Shaping a minibinder for a Pseudomonas NIPSNAP family protein

A tryptophan stands out on one helix of the target, a NIPSNAP family protein from Pseudomonas, among other aromatic side chains and methionines. The site extends from there across several strands and loops. The structures here are models, and each outcome rests on a prediction about the interface, with no affinity measured.

Target sequence: MAGLKTTLLAFHLMTFAGLFMPSLTAHASPVETTVPAKKQDAVYQLRIYEIFETNKAAFHERFRDHAMRIMTRYGFDIIALWETKTDQRTEFVYLIKWPDANVMRQGWEKLMADQEWSAIKAKSAAEHGAMVGEIQEKVMTLTDYSLIPTGLPRP

The starting binder had 63 residues in three helices: MLDRATYDELLAAFQALARGNRRHLERGEISAEDSDYIERRLIERFEKAVRSGDFREARMLYF

The first step made L10N and L11I in the binder's first helix. Leu10 grazed target Phe11, and Leu11 had no lasting contact. Predicted affinity stayed level, so the starting design remained the current lead. The pose shifted, and neither new residue engaged the target.

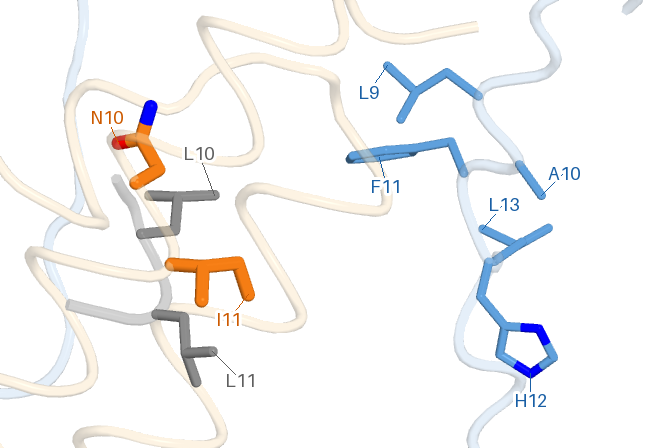
L10N and L11I near target Phe11, with old side chains gray, new ones orange and target residues blue. Dashes in these pictures mark polar contacts in a single prediction; some don't hold up in repeat predictions, and the text doesn't count them.

Next came Q15V and R56N, in the first and third helices, where neither original residue held a steady contact. Computed binding hardly moved, and both were dropped. In a shifted pose, Val15 remained free and Asn56 only brushed target Arg105 and Glu109.

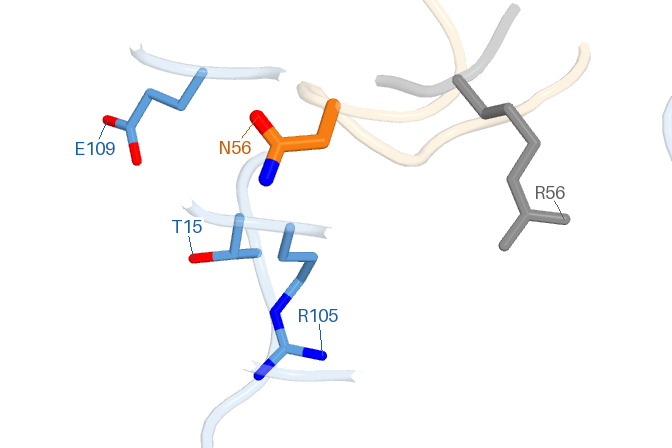
R56N beside target Arg105 and Glu109, with the old binder overlaid on the new pose.

F55P replaced a third-helix phenylalanine that had no stable contact with the target. Predicted affinity increased, and this became the current lead. Pro55 made no steady contact either, so contacts leave the gain unexplained. Proline often suits the start of a helix, and the pose did shift, which suggests an indirect effect.

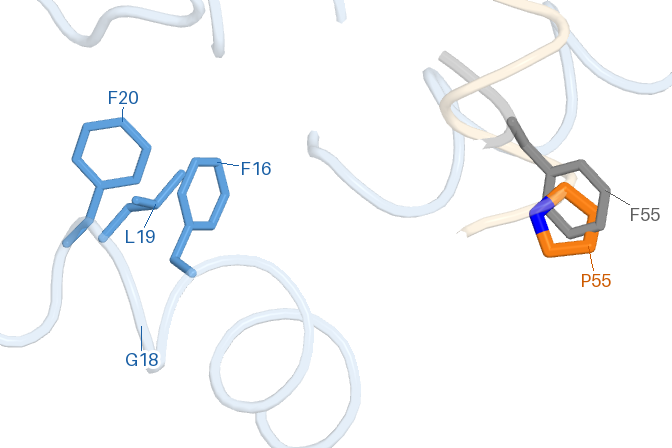
F55P with target Phe16, Leu19 and Phe20.

I38V shortened a second-helix residue resting against target Phe52. It was predicted to leave binding much the same and was not kept. Valine still reached Phe52 as the pose shifted, so the extra methyl group seemed dispensable.

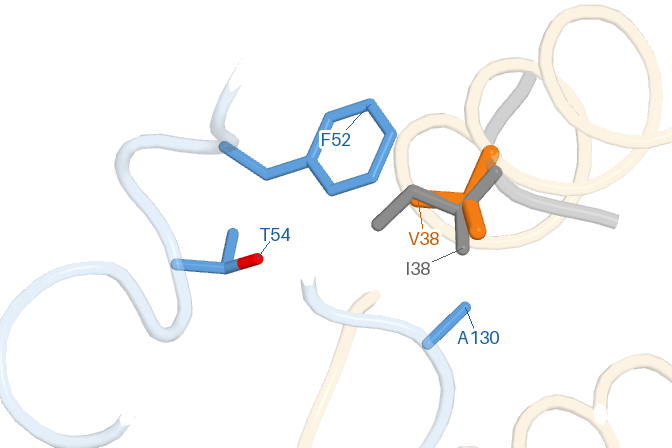
I38V beside target Phe52, Thr54 and Ala130.

M60Q and F63W altered the binder's C-terminal end. Met60 lay against target Trp108 and bonded through its backbone to Arg47, while binder Phe63 sat among target Tyr49, Met71, Trp108, Leu111, Met112 and Trp117. The pair was expected to enhance affinity and was carried forward. Gln60 made only light contacts. Trp63 kept most of the old neighbors, added target Phe63, Val132 and Ile135, and hydrogen bonded to Tyr49. A larger ring with a hydrogen-bond donor plausibly suited this pocket, although the two mutations were not separated.

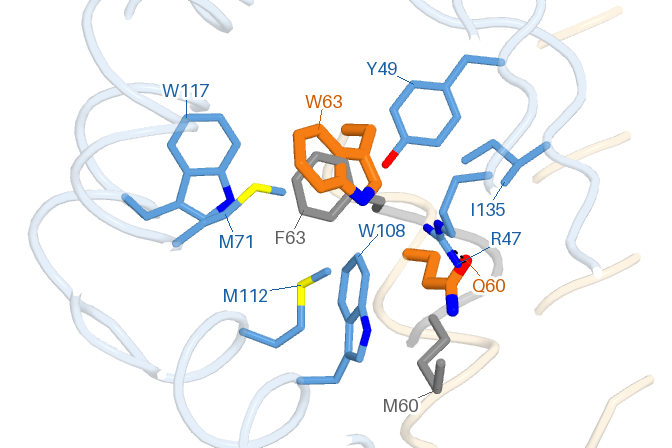
F63W and M60Q among target Arg47, Tyr49, Trp108 and Trp117.

Y37R exchanged a second-helix tyrosine that hydrogen bonded to target Glu50 and packed against both it and Phe52. Computed binding went down sharply, and the mutation was rejected. No reliable pose emerged. Arginine could in principle pair with glutamate, but it probably could not replace a rigid ring that served both target residues at once.

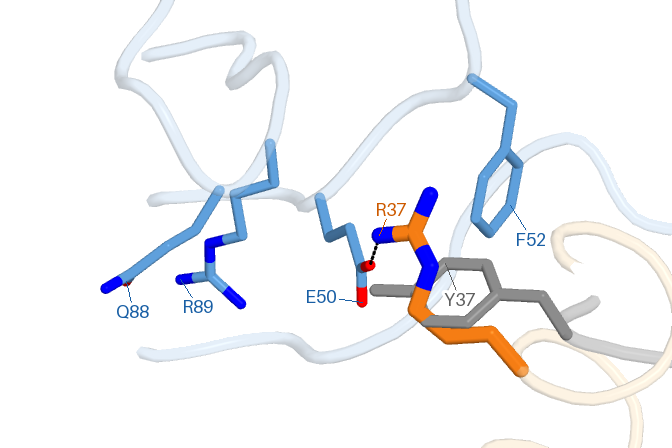
Y37R near target Glu50, Phe52 and Arg89.

The following step combined R22Q and R56V. Arg22, in the first helix, had no steady partner, while Arg56 now lay against target Glu109 and close to the positive Arg105. Together they were predicted to boost binding, and both joined the current lead. Gln22 stayed free, Val56 packed against Arg105 and Glu109, and binder Lys48 gained a salt bridge to target Glu134. Relief of charge repulsion may have helped, but the neutral Asn56 had brought no gain in an earlier design, so valine's packing or Gln22 could also have mattered.

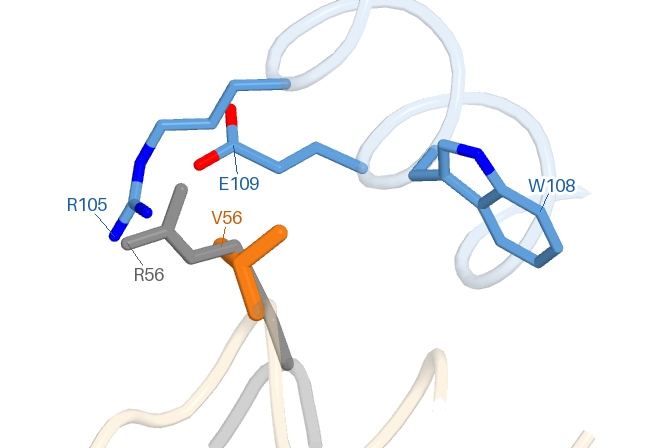
R56V beside target Arg105, Trp108 and Glu109.

H24S removed a first-helix histidine that leaned on target His128 and hydrogen bonded to the Glu127 backbone. Predicted affinity increased, and the serine was retained. It only skimmed His128 and Gly129, but the pose shifted: binder Arg45 gained contacts with target Gly133 and Ile135, and Tyr37 regained packing on Glu50, though the Lys48 salt bridge disappeared. The smaller side chain may have let the second helix settle more favorably.

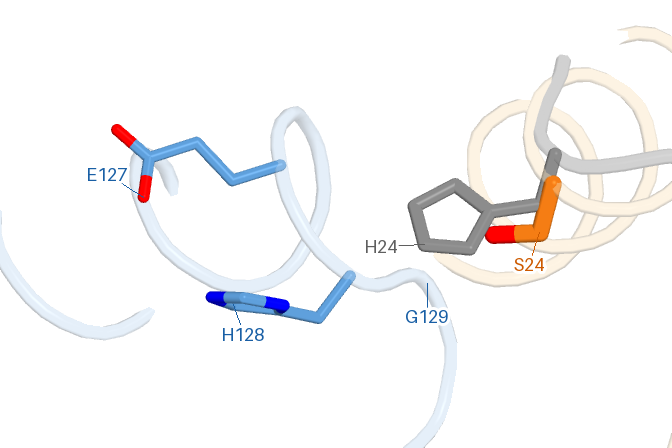
H24S beside target Glu127, His128 and Gly129.

R41L and R45Y changed two second-helix arginines. Arg41 formed salt bridges with target Glu50 and Glu134, and Arg45 bonded to the backbone of Val132 and Gly133. This step was predicted to impair binding severely and was discarded. In the shifted pose, Leu41 touched only Gly133, and Tyr45 bonded instead to the Ile135 backbone. The loss of the original polar contacts was a likely cause, though neither mutation could be blamed alone.

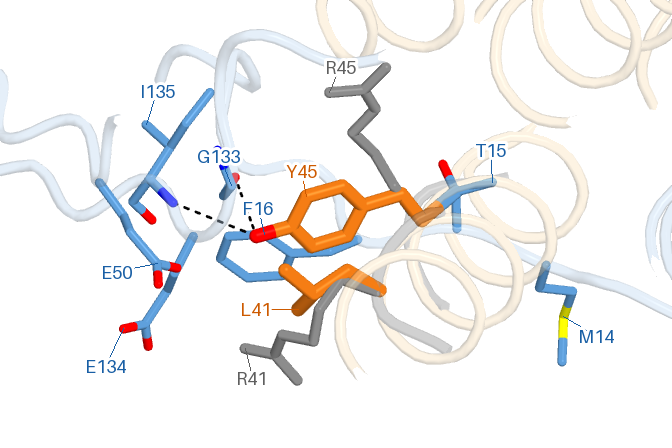
R41L and R45Y near target Glu50, Gly133 and Ile135, with the old binder overlaid on the new pose.

A16L enlarged a first-helix alanine that just reached target Ala125. Computed binding was essentially unchanged, so alanine stayed. The pose moved and leucine packed against Ala122 and Ala125, but covering these small side chains apparently added little.

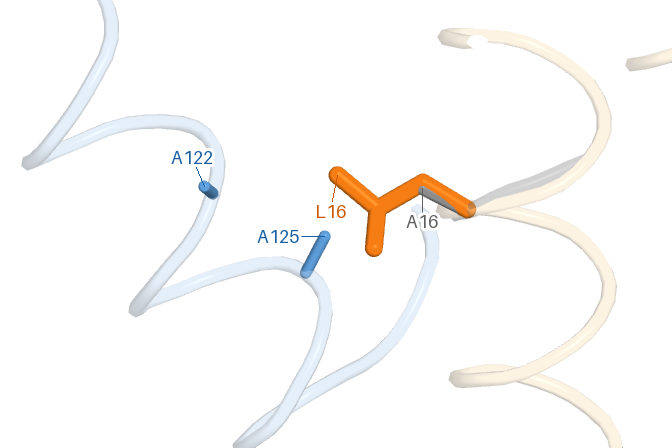
A16L against target Ala122 and Ala125, with the old binder overlaid on the new pose.

I38H returned to the isoleucine resting on target Phe52. The mutation was expected to enhance affinity and entered the current lead. His38 still packed on Phe52, while binder Asn21 gained a hydrogen bond to the target's Ala130 backbone and binder Leu42 lost contact with that residue. Since valine had made no difference, histidine's flat, polar ring may have offered something the aliphatic side chains lacked.

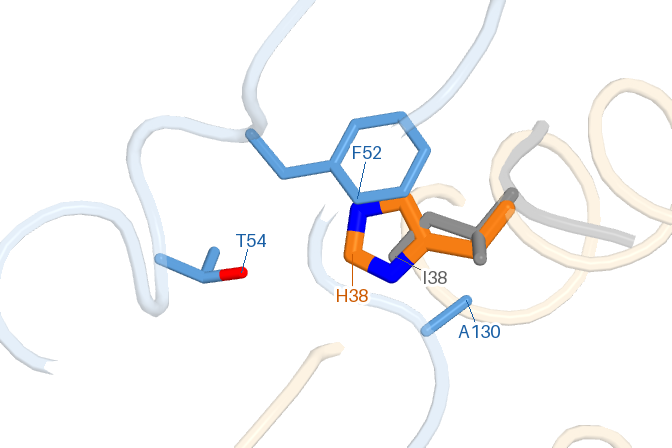
I38H beside target Phe52, Thr54 and Ala130.

R59M replaced a third-helix arginine lying against target Met112. Predicted affinity held steady, and the current lead stood. Methionine made the same contact, suggesting that it depended on the hydrocarbon part of the side chain more than on charge.

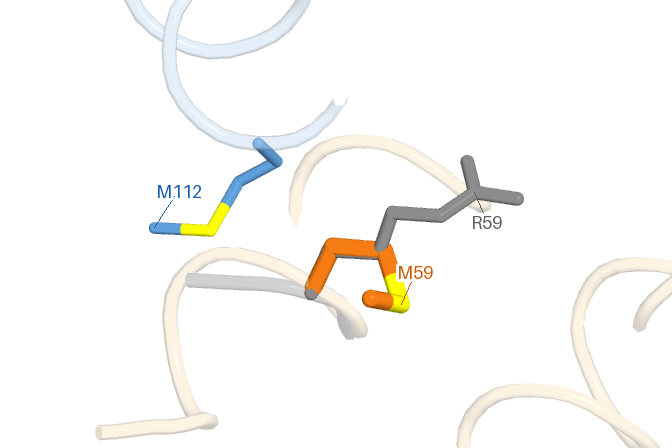
R59M against target Met112.

R23Q changed a first-helix arginine bonded to the backbone of target Ala126. There was no appreciable change in computed binding, and it was set aside. Glutamine merely brushed Ala126, so the lost hydrogen bond probably contributed little.

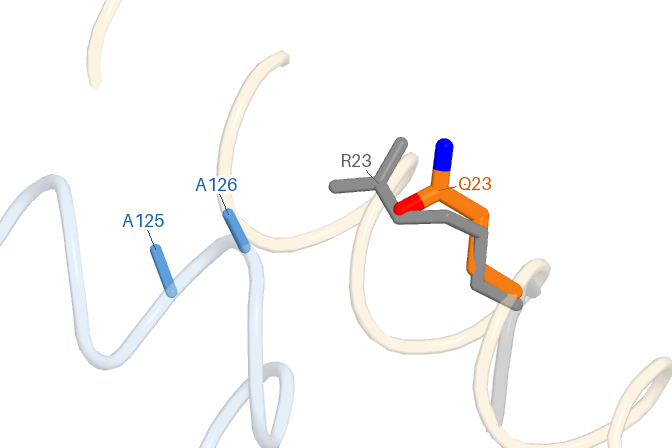
R23Q near target Ala125 and Ala126.

D34N and D54G removed two binder carboxylates. Asp34, in the second helix, grazed target Thr54, and Asp54, in a loop, formed a salt bridge with Arg105. Predicted affinity decreased, and both aspartates were restored. Asn34 kept the light contact, whereas Gly54 had none. The missing salt bridge was the likelier cause, though the pairing left this unproven.

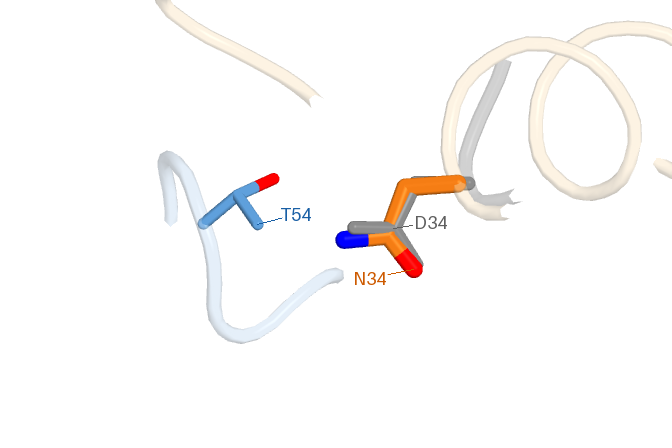
D34N beside target Thr54.

Q60S shortened a third-helix glutamine that by now hydrogen bonded to target Gln45 and Arg47 and packed on Trp108. Binding was predicted to be about equal, and glutamine remained. Serine lost the side-chain bonds but preserved the backbone bond to Arg47 and the Trp108 contact, which may have been the useful parts.

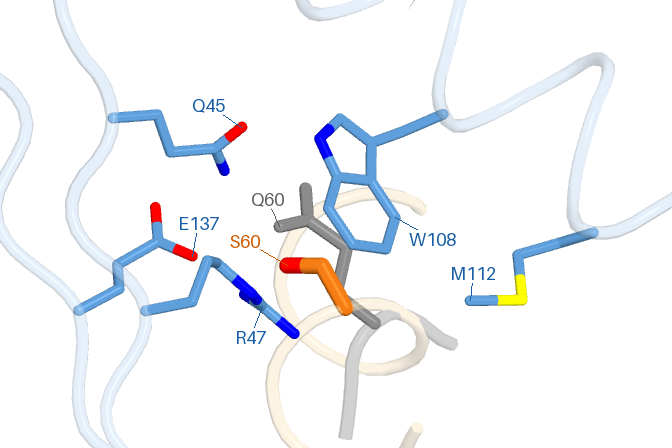
Q60S among target Gln45, Arg47 and Trp108.

R45K and K48E altered the second helix, where Arg45 bonded to the backbone of target Val132 and Gly133, and Lys48 to that of Ile135. Computed binding stayed where it was, and neither was adopted. Lys45 kept both backbone bonds, while Glu48 lost contact. A long, positive donor seemed sufficient at position 45, and the Lys48 bond appeared optional.

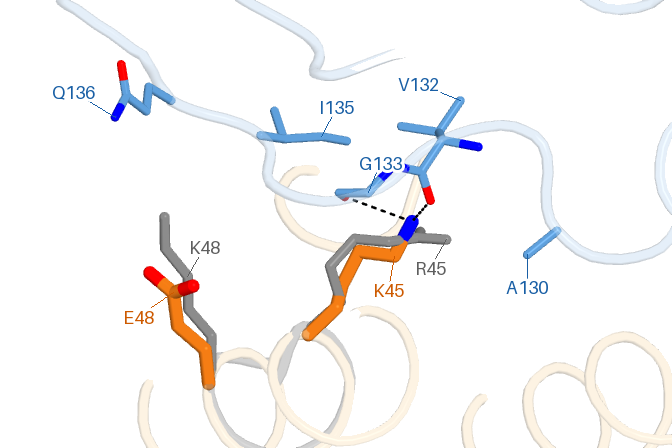
R45K and K48E near target Val132, Gly133 and Ile135.

R41H was paired with R59I. Arg41 formed a salt bridge with target Glu50, packed on Phe52 and Gly133 and sat near the positive Arg89, while Arg59 lay on Met112. Predicted affinity was similar, leaving the current lead in place. His41 hydrogen bonded to Glu50 and kept the Phe52 contact, and Ile59 still met Met112, so each apparently covered the arginine's main role.

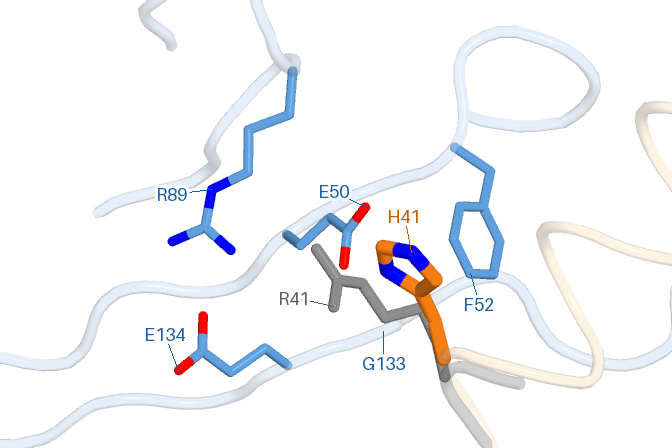
R41H among target Glu50, Phe52 and Arg89.

R41Q changed that same Glu50-binding arginine on its own. It made no real difference to computed binding and was not taken up. Glutamine also hydrogen bonded to Glu50 and packed on Phe52. A neutral donor seemed adequate, perhaps because losing the salt bridge was offset by less repulsion from target Arg89.

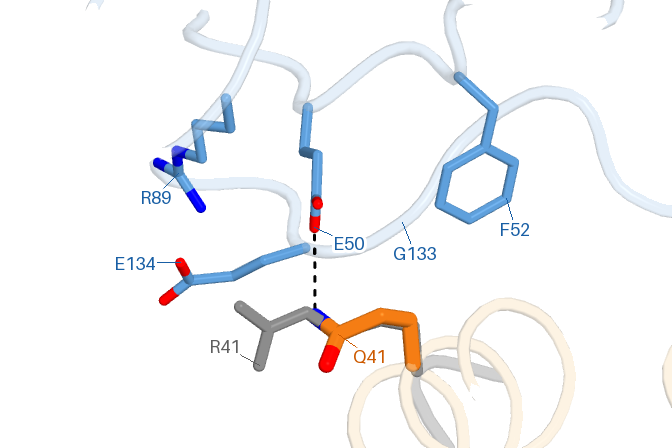
R41Q among target Glu50, Phe52 and Arg89.

The best design overall carried R22Q, H24S, I38H, F55P, R56V, M60Q and F63W. Its modelled interface was confident, and its predicted affinity was far above that of the start.

Final sequence: MLDRATYDELLAAFQALARGNQRSLERGEISAEDSDYHERRLIERFEKAVRSGDPVEARQLYW

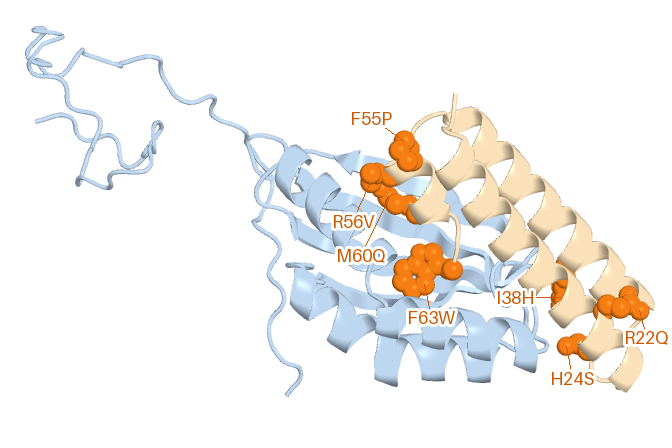
The final complex, with the target pale blue, the binder pale orange and side chains that differ from the start as orange spheres.

The predictions favored a binder anchored in two places. At the pocket formed by target Tyr49, Met71, Trp108, Met112 and Trp117, they favored a large aromatic residue at binder position 63, with tryptophan arriving alongside Gln60. At target Glu50 and Phe52, they favored tyrosine at binder position 37, histidine at 38 and a hydrogen-bond donor at 41, whether arginine, histidine or glutamine. Arginine or lysine at 45 served the adjoining target backbone.

Around these anchors, the preferred binder had a small serine at 24, proline at 55, and Asp54 and Val56 facing target Arg105, while positions 23, 48, 59 and 60 tolerated substitution. The models argued against arginine at 37, against combining Leu41 with Tyr45, and against removing Asp34 and Asp54 together.